Engineer: What surface of the target does this nanobody cover?

Analyst: A patch of methylglyoxal reductase, also called 2,5-diketo-D-gluconic acid reductase B. It is mostly loops, mixing aromatic and aliphatic side chains with charged ones. All structures and outcomes here are computed, not measured, with each effect resting on how a model rates the predicted interface.

Engineer: The target sequence is MTIPAFGVGTFRLTGQVVIDSVRNALDVGYRAIDTAQIYNNEAEVGQAIAESGIDRDALFITTKIWVDNYAKDKLIPSLQESLKKLRTDYVDLTLIHWPAPGNGVGVDEFMTALAEAKAQGLSRQIGISNFPIAETQAAMAAVGKDQIATNQIELSPYLQSPKLVSFLKQQNIAITSYMTLAYGKILKDKVINAIAQRHQATPAQVALAWALQSGFSVIPSSTKRENLASNLLAQQLTLTQADMAEIAGLDRGGREVSPDGLAARWDD

The starting nanobody is EVQLVESGGGLVQAGGSLRLSCVASGITIGVDITAWYRQPPGNERDWVATIWFNYTFYADSVKGRFTVSRDNAKNTLYLQMNSLEPEDTATYYCWDNNEKIWGQGTLVTVSS

This is the structural model for those sequences.
């Protein structure tokens, strides 16, 4: 089963806001939805999905195991609680949210527990998030590289992580980009706006098209129906080789999310 | 316009307690990462504690002694420091990840 190229993210959205966002996303054509245990929104996401009337088989749902639940006796029960909130018997993808070195639960333990969740049919695919090269190699050693569906990492025109991206592509591990718009900072970038003007597109569409053409799946979020619809149109935008080269020049190691206590040492 | 202001520092004897506050203006302390760091005299800034959503995590050196919390109605981040030791002497800074800003800092001195 392939990771969808385009989904809707729910980071920082809760309550009625996330219900409305997921409802609007489904209405305009999204079929992949990304959430996590820590977002405190799985129940609201499940409500919006249930109210949509869309067949479960037409949806790709991702959630993520929070660091408190990495122990082998906690991981599966926590995923079962997530499934209850999401109102489904399974998710399409479950990720380990952070490597969390020093958490007290090693990679072998939590990856083996995650693989058992897949074997029980709670998750159709499993993967990792925020794993640098060494941590990805440890996960591959624990469960086999063919068991890791994706590594979801921060990627934007300001943070292109060429070492990690090259490694993941070499291992045939899919890449999912989060924070593709760098908290909206990309929308104000002069180079991105110049490219957008040449294509009669939005700066958000340019950044998303860059990520898609780089081989990444994307999960942008918005509270506005118009932006959800507009972002989806990035799939129709083709950037030229010159455009891609200009965007490559924007890489500046501009990491937005690397919390101490959760992140491991980055390669880039 | 965007500002973090720490307060509550001071001189305290070893074994004592202090509560630090970080009041935000021009931003909302919310679901994004907000953290406390400290800079001991003559040293680099060290991570102390983070709050993200309803989850908290701590550096090993402060676990069990320090507690981070947030009051969203007052737009304020707190650090409760108990069982203070001389090595906790530092200027303590509040950090907002979304805006990438620091407060001005508040000095904590722990005497033996």
């Amino acid at each position: 089963m392939t990771i969808p190229a385009f989904g809707v993210g729910t980071f920082r959205l809760t309550g009625q806001v996330v219900i409305d966002s997921v409802r609007n996303a489904l209405d305009v054509g999204y079929r992949a939805i990304d959430t996590a245990q820590i977002y405190n929104n799985e129940a609201e996401v499940g409500q919006a999905i249930a109210e949509s009337g869309i067949d479960r088989d037409a949806l790709f749902i991702t959630t993520k195991i929070w660091v408190d639940n990495y122990a082998k006796d906690k991981l599966i029960p926590s995923l079962q609680e997530s499934l209850k909130k999401l109102r489904t018997d399974y998710v399409d993808l479950t990720l380990i949210h952070w490597p969390a070195p020093g958490n007290g639960v090693g990679v072998d333990e939590f990856m083996t527990a995650l693989a058992e969740a897949k074997a029980q049919g709670l998750s159709r695919q499993i993967g990792i998030s925020n794993f640098p090269i060494a941590e990805t190699q440890a996960a591959m050693a624990a469960v086999g590289k063919d068991q890791i569906a994706t590594n979801q990492i921060e990627l934007s025109p300001y943070l292109q992580s060429p070492k990690l991206v090259s490694f993941l592509k070499q291992q045939n591990i899919a890449i999912t980009s989060y924070m593709t718009l760098a908290y909206g900072k990309i929308l104000k970038d002069k180079v991105i706006n110049a490219i957008a003007q040449r294509h009669q597109a939005t700066p958000a569409q340019v950044a998303l098209a860059w990520a898609l053409q780089s081989g990444f799946s994307v999960i942008p979020s918005s509270t506005k129906r118009e932006n959800l619809a507009s972002n989806l149109l990035a799939q129709q935008l083709t950037l030229t080789q010159a455009d891609m080269a200009e965007i490559a020049g924007l890489d500046r190691g501009g990491r937005e999310v690397s919390p101490d206590g959760l992140a491991a040492r980055w390669d880039d | 316009e965007v500002q973090l202001v720490e307060s509550g520092g001071g001189l305290v004897q070893a074994g004592g307690s202090l509560r630090l506050s970080c009041v935000a203006s021009g931003i909302t302390i919310g679901v994004d990462i907000t953290a406390w760091y400290r800079q001991p005299p003559g040293n680099e800034r060290d991570w102390v504690a983070t709050i993200w959503f309803n989850y908290t995590f701590y550096a090993d050196s402060v676990k069990g002694r320090f507690t981070v919390s947030r009051d969203n109605a007052k737009n304020t981040l707190y650090l409760q420091m108990n069982s203070l030791e001389p090595e906790d002497t530092a200027t303590y800074y509040c950090w907002d990840n979304n805006e990438k800003i620091w407060g001005q800092g508040t000095l904590v001195t722990v005497s033996s």

Numbering runs sequentially along each chain, with no antibody scheme. How do the two meet?

Analyst: The binder's CDR1 reaches target Arg12, Tyr183 and Pro259. Its CDR2 aromatics lie against target residues including Phe11, Ile38, Tyr39, Trp66 and Leu262. CDR3 meets target Glu256, while framework Tyr37 and Trp47 meet target Asp260. Every mutation is in the binder, and each design builds on the best design so far.

Engineer: With p.Val31Leu, p.Phe53Val and p.Asn97Gly, is binding tightened or loosened?

Analyst: Greatly loosened, the prediction says. Originally, Val31 rests on target Arg12, Phe53 lies against target Phe11, Ile38 and Tyr39, and Asn97 hydrogen-bonds to the target's Glu256 backbone. Valine offers less surface than a ring, and glycine has no side chain to bond with. Either could matter, but the variant cannot be placed reliably, so its contacts are unknown.

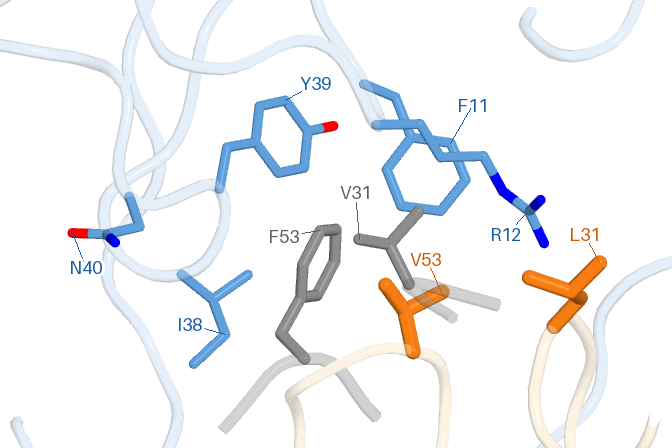
Binder mutations p.Phe53Val and p.Val31Leu near target Phe11, Arg12, Ile38 and Tyr39, with old side chains gray, new ones orange and target residues blue. Throughout, dashed lines are the polar contacts of just the one model drawn; the text goes by what most predictions agree on, which may be fewer bonds.

Engineer: Would p.Asn54Leu with p.Lys100Gly hurt how the binder sticks?

Analyst: Yes, it's predicted to hurt badly. Asn54 only grazes target Asn40, but Lys100 packs against target Glu256, pairs with its charge and hydrogen-bonds to its backbone. Glycine cannot form that salt bridge, a plausible cost, though no dependable pose emerges to confirm it.

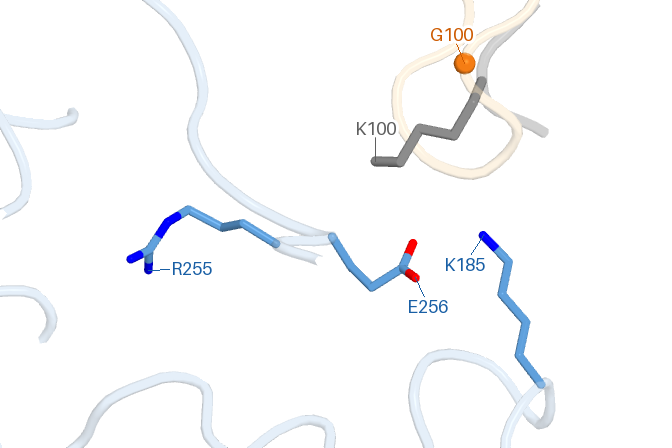
Binder p.Lys100Gly, overlaid on the earlier pose, near target Lys185, Arg255 and Glu256.

Engineer: Do p.Thr50Asn and p.Phe53Val weaken or strengthen the association?

Analyst: They weaken it sharply in the model. Thr50 just brushes target Asp260, while Phe53 supplies the ring against target Phe11, Ile38 and Tyr39. The new arrangement is unresolved. Valine at 53 recurs in a large loss, which casts suspicion on it without isolating it.

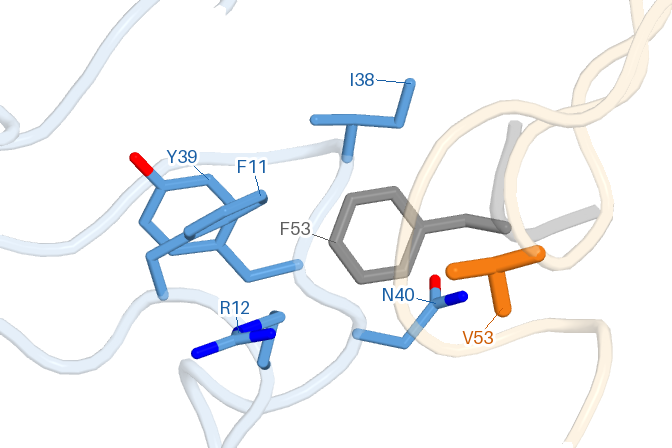
Binder p.Phe53Val, superimposed on the earlier pose, beside target Phe11, Ile38 and Tyr39.

Engineer: Do p.Asn54Ser and p.Phe57Met give better affinity?

Analyst: No, poorer predicted affinity. Asn54 has little contact to lose, and Phe57 leans on target Leu262. Methionine is also hydrophobic, though more flexible. With no trustworthy pose, the contacts don't explain the drop.

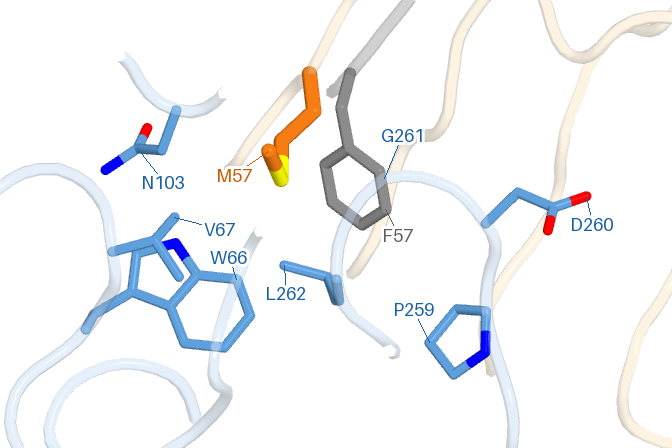
Binder p.Phe57Met with target Trp66, Gly261 and Leu262.

Engineer: How does p.Phe53Tyr stack up against the best design so far, still the starting one?

Analyst: Ahead of it in predicted binding, so Tyr53 is carried forward. The ring keeps its packing on target Phe11, Ile38 and Tyr39, and the residue gains a hydrogen bond to the target's Arg12 backbone. The added hydroxyl seems to find a polar partner beside a hydrophobic patch. Elsewhere, binder Thr50 gains a bond to the target's Asp260 backbone, while binder Asp32 loses its bond to target Tyr183 and binder Lys100 its salt bridge.

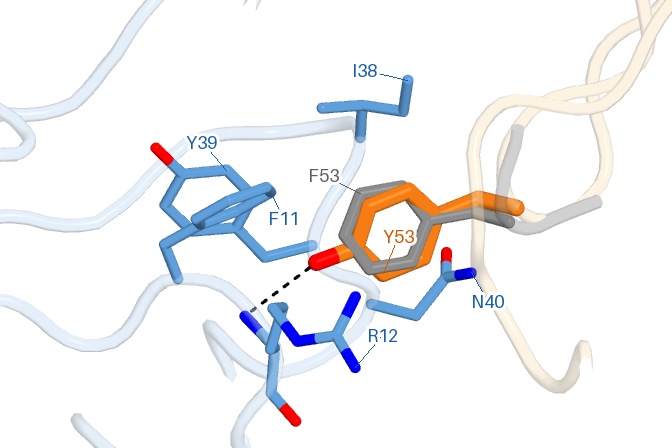
Binder p.Phe53Tyr among target Phe11, Arg12, Ile38 and Tyr39.

Engineer: Is binding tightened or loosened by p.Val31Leu, p.Ile33Leu and p.Tyr53Thr?

Analyst: Much loosened, by the look of the model. Val31 is now marginal at target Arg12, and Ile33 sits on target Pro259. Threonine has a hydroxyl, but is probably too short to replace Tyr53's packing and backbone bond. That is inference, since the variant's placement is uncertain.

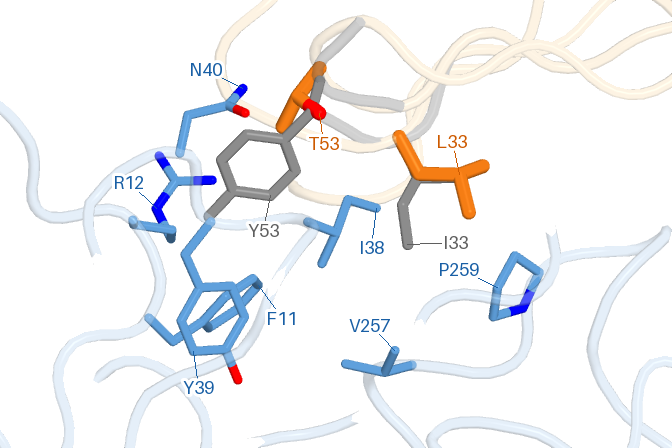
Binder p.Tyr53Thr and p.Ile33Leu, laid over the earlier pose, with target Phe11, Arg12, Tyr39 and Pro259.

Engineer: Would p.Tyr55Val and p.Asn97Ser hurt?

Analyst: Yes, heavily, according to the prediction. Tyr55 spans target Ile38, Trp66 and Asp68, and Asn97 bonds to the target's Glu256 backbone. Both replacements are shorter and may fail to reach, but the model settles on no clear pose.

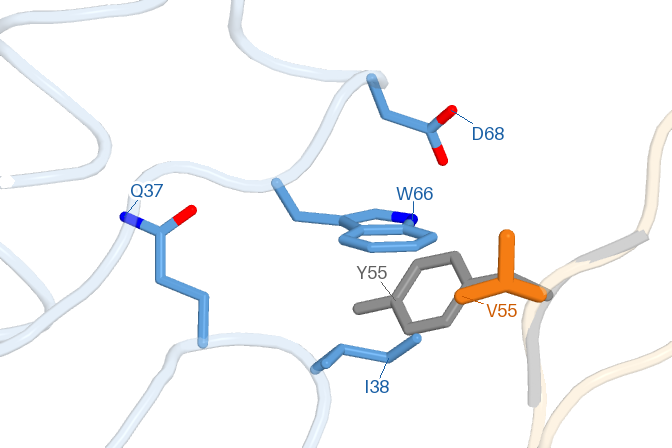
Binder p.Tyr55Val, overlaid on the earlier pose, near target Ile38, Trp66 and Asp68.

Engineer: Do p.Tyr53Met, p.Asn98Trp and p.Lys100Phe weaken or strengthen the association?

Analyst: They're expected to weaken it greatly. The design gives up Tyr53's ring and hydroxyl, adds bulk where binder Asn98 meets target Tyr183, and removes the lysine facing target Glu256. Without a credible pose, these effects can't be separated.

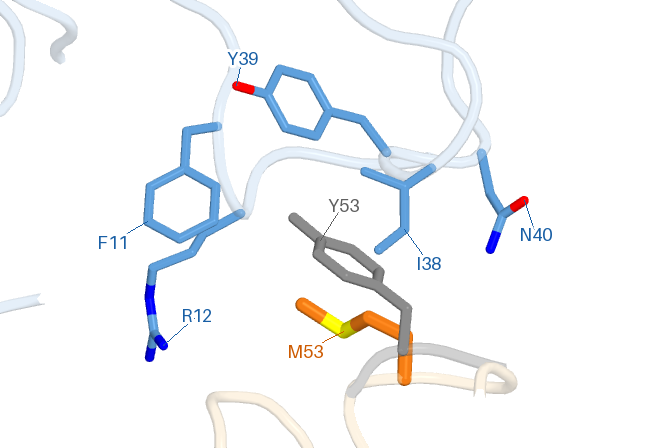
Binder p.Tyr53Met, placed on the earlier pose, beside target Phe11, Arg12, Ile38 and Tyr39.

Engineer: Is affinity better with p.Asp32Trp and p.Tyr55Ala?

Analyst: No, it's computed to be poorer. Trp32 packs against target Arg12 and Tyr183, but forfeits aspartate's salt bridge to that arginine. Ala55 keeps target Trp66 while losing Ile38 and Asp68, and binder Trp52 also leaves target Ile38. The new packing apparently doesn't repay the lost charge pairing and coverage.

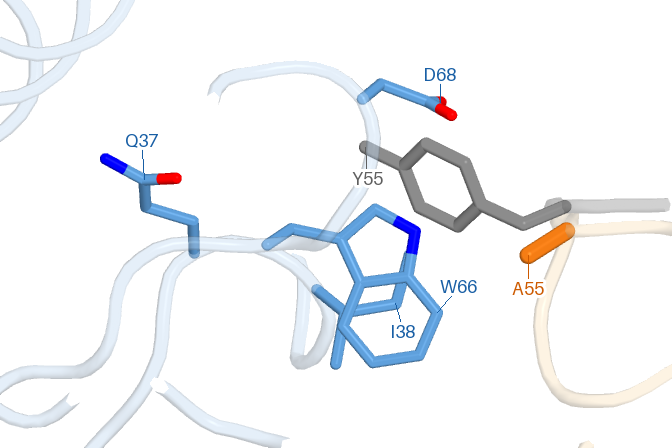
Binder p.Tyr55Ala with target Ile38, Trp66 and Asp68.

Engineer: How do p.Tyr55Phe and p.Lys100Arg compare with the best design so far?

Analyst: Far behind it in predicted binding. Both look conservative, retaining a ring for target Ile38 and Trp66 and a positive charge for target Glu256. The lost hydroxyl or arginine's broader tip might matter, but the pose is too uncertain to account for so large a fall.

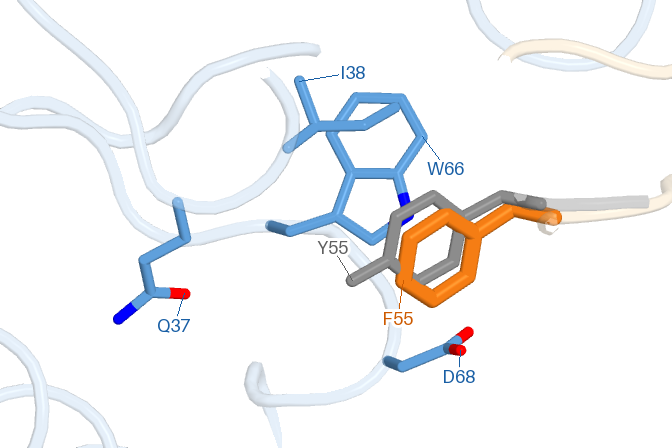
Binder p.Tyr55Phe near target Ile38, Trp66 and Asp68.

Engineer: With p.Trp52Leu and p.Asn98Phe, is binding tightened or loosened?

Analyst: Tightened, by the look of the prediction, and both are kept. Binder Trp52 touches target Phe11, Ile38, Trp66, Trp98, Pro259 and Leu262, whereas leucine retains only Trp66. Binder Phe98 keeps asparagine's contact with target Tyr183 and adds Arg12, both good partners for an aromatic face. Binder Asp32 gains target Phe11 and recovers its bond to Tyr183, though binder Thr50 loses its backbone bond. Neither mutation can take sole credit, but Trp52's broad packing is evidently dispensable in this combination.

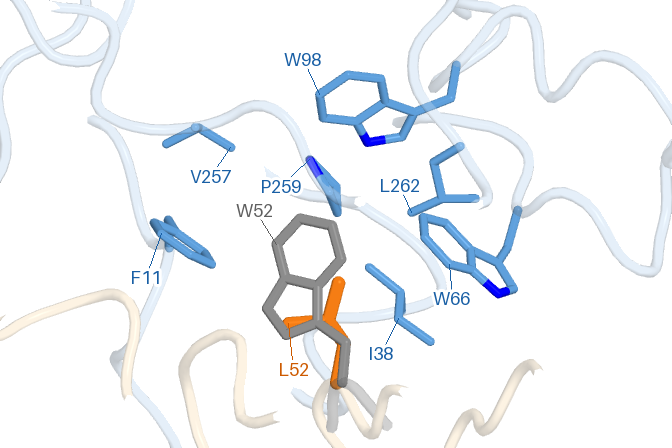
Binder p.Trp52Leu amid target Phe11, Ile38, Trp66, Trp98, Pro259 and Leu262.

Engineer: Would p.Val31Leu, p.Asn54Ser and p.Tyr55Trp hurt?

Analyst: No, likely no real effect on predicted binding, so they aren't adopted. Leu31 rests on target Arg12 as valine does, and Ser54 skims target Ile38 instead of Asn40. The larger Trp55 keeps target Trp66 and Val67, trading Asp68 for Gly261 and Leu262. Meanwhile binder Trp47 loses target Gly261 and binder Phe57 loses target Leu262, so the gain may simply displace its neighbours' contacts.

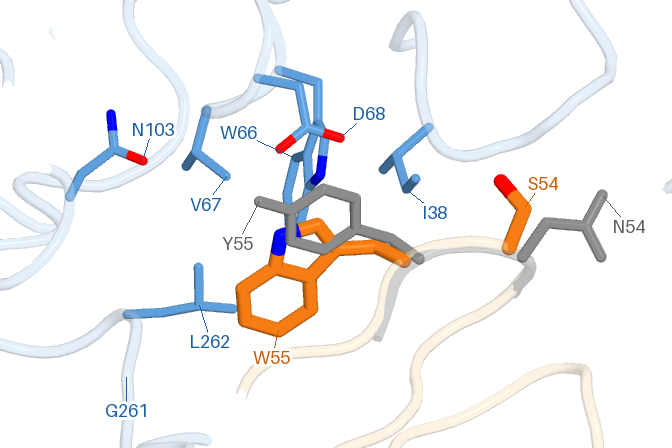
Binder p.Tyr55Trp and p.Asn54Ser with target Ile38, Trp66, Val67, Gly261 and Leu262.

Engineer: Do p.Asn54Ser, p.Tyr55Trp and p.Phe57Gly weaken or strengthen the association?

Analyst: They strengthen it in the model, and all three go forward. Ser54 again skims target Ile38, and Trp55 covers target Trp66, Val67, Gly261 and Leu262. Gly57 gives up phenylalanine's hold on those last two, while binder Thr50 regains its bond to the target's Asp260 backbone. Removing one ring may make room for the other. The preceding design also differs at position 31, however, so glycine's part isn't isolated.

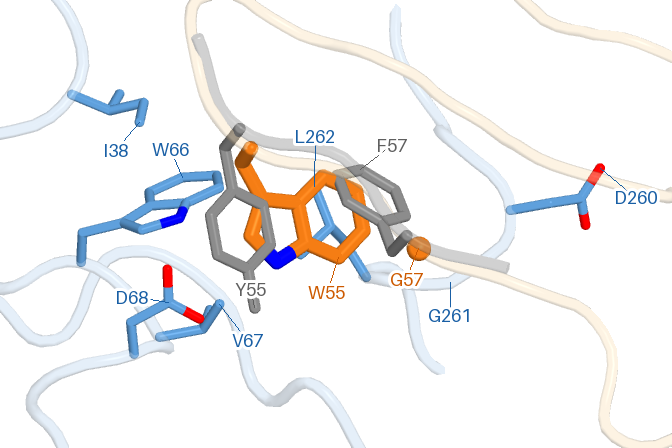
Binder p.Tyr55Trp and p.Phe57Gly with target Trp66, Val67, Gly261 and Leu262.

Engineer: Do p.Val31Glu, p.Tyr53Phe and p.Lys100Arg give better affinity than the best design so far?

Analyst: No, poorer modelled affinity. Glu31 loses valine's packing on target Arg12 and forms no salt bridge, despite the opposite charges. Phe53 keeps its packing but drops the bond to the target's Arg12 backbone. Arg100 still bonds to the target's Glu256 backbone, but lacks the salt bridge lysine has in this background and approaches target Lys185, where like charges may repel.

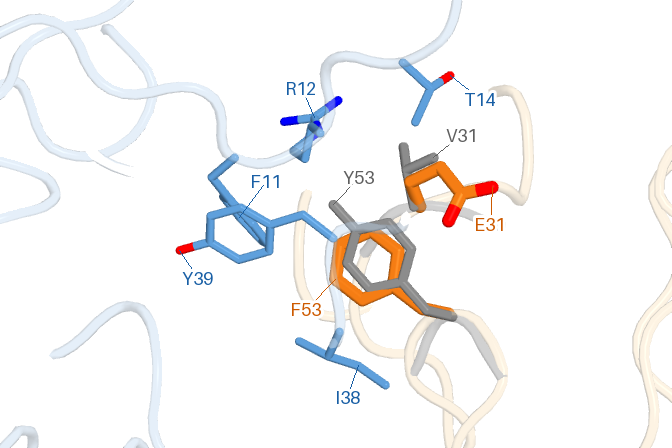
Binder p.Tyr53Phe and p.Val31Glu near target Phe11, Arg12, Ile38 and Tyr39.

Engineer: Where do p.Leu52Gly and p.Tyr53Met stand on binding?

Analyst: Far behind, as predicted. Gly52 loses target Trp66, and Met53 touches only target Arg12, abandoning Phe11, Ile38, Tyr39 and the backbone bond. Binder Asp32 loses its salt bridge and hydrogen bond, and binder Ile33 leaves target Pro259. Binder Trp55 and Phe98 find extra packing, but stripping this part of CDR2 seems to unsettle CDR1 too.

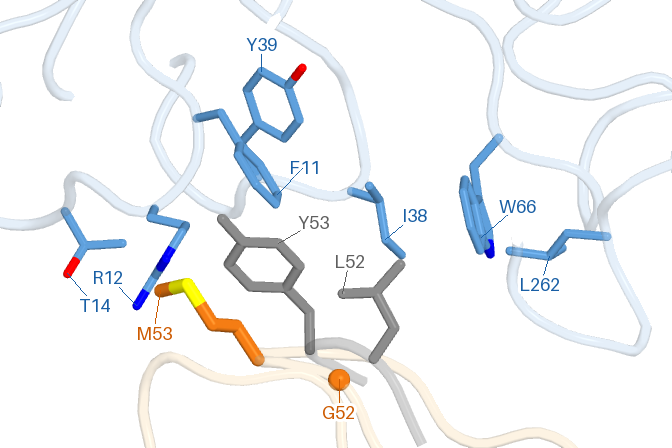
Binder p.Tyr53Met and p.Leu52Gly with target Phe11, Arg12, Ile38, Tyr39 and Trp66.

Engineer: Is binding tightened or loosened with p.Val31Ala, p.Thr50Met and p.Ser54Lys?

Analyst: Loosened, the model suggests. Ala31 hardly reaches target Arg12, and Lys54 merely brushes target Asn40. Met50 packs against target Pro259 and Leu262 but sacrifices threonine's bond to the Asp260 backbone. Binder Trp55 gains target Ile38 and a bond to Asp68 while losing Gly261. With gains and losses mixed, no single cause stands out.

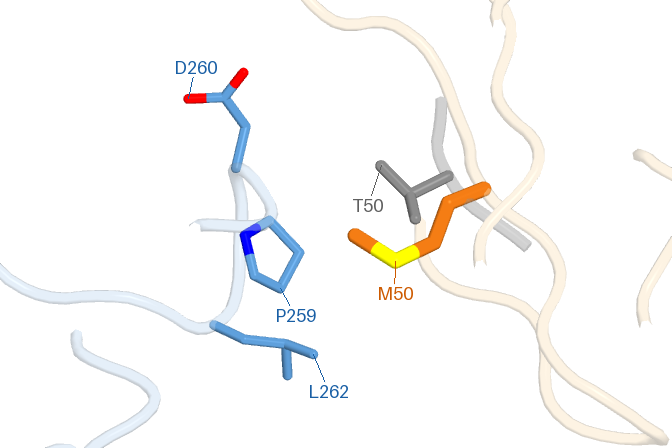
Binder p.Thr50Met beside target Pro259, Asp260 and Leu262.

Engineer: Would p.Tyr53Phe, p.Ser54Thr and p.Asn97Asp hurt?

Analyst: Yes, they're predicted to hurt. Phe53 loses target Phe11 and the Arg12 backbone bond, picking up Thr14 and Asn40, and Thr54 makes no lasting contact. Asp97 loses asparagine's bonds to target Tyr183 and the Glu256 backbone, perhaps because a carboxylate cannot donate a hydrogen bond and is repelled by the glutamate. Binder Lys100's salt bridge and binder Asp32's bond to target Tyr183 also go.

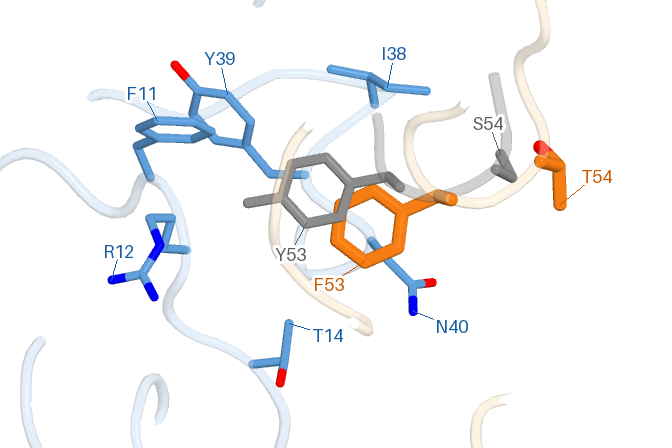
Binder p.Tyr53Phe and p.Ser54Thr with target Phe11, Arg12, Thr14, Ile38, Tyr39 and Asn40.

Engineer: Which design is best overall?

Analyst: The one carrying p.Trp52Leu, p.Phe53Tyr, p.Asn54Ser, p.Tyr55Trp, p.Phe57Gly and p.Asn98Phe. Its predicted binding is far better than the start's, and its interface is modelled with confidence.

Its sequence is EVQLVESGGGLVQAGGSLRLSCVASGITIGVDITAWYRQPPGNERDWVATILYSWTGYADSVKGRFTVSRDNAKNTLYLQMNSLEPEDTATYYCWDNFEKIWGQGTLVTVSS

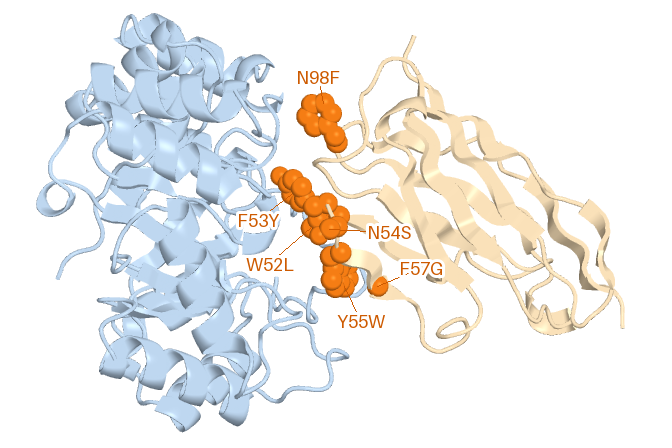
The whole final complex, with the target pale blue, the binder pale orange and side chains that differ from the start as orange spheres.

Engineer: What does this target want from a binder?

Analyst: The predictions favor tyrosine at binder position 53, with its ring against target Phe11, Ile38 and Tyr39 and a hydrogen bond to the Arg12 backbone. That is the only mutation assessed alone. In combination, they favor Leu52 on target Trp66, Trp55 reaching from there to target Leu262 with small residues at binder 54 and 57, and Phe98 against target Arg12 and Tyr183.

They also favor keeping the binder's polar contacts: Asp32 with target Arg12 and Tyr183, Asn97 and Lys100 with target Glu256, and Tyr37 and Thr50 with target Asp260. Binder Val31, Ile33 and Trp47 add hydrophobic packing.

They disfavor designs that remove the ring at binder 53 or 55, put glycine at 52, or replace Asp32, Asn97 or Lys100, even with a similar side chain. Those warnings all come from combined mutations, so each is provisional.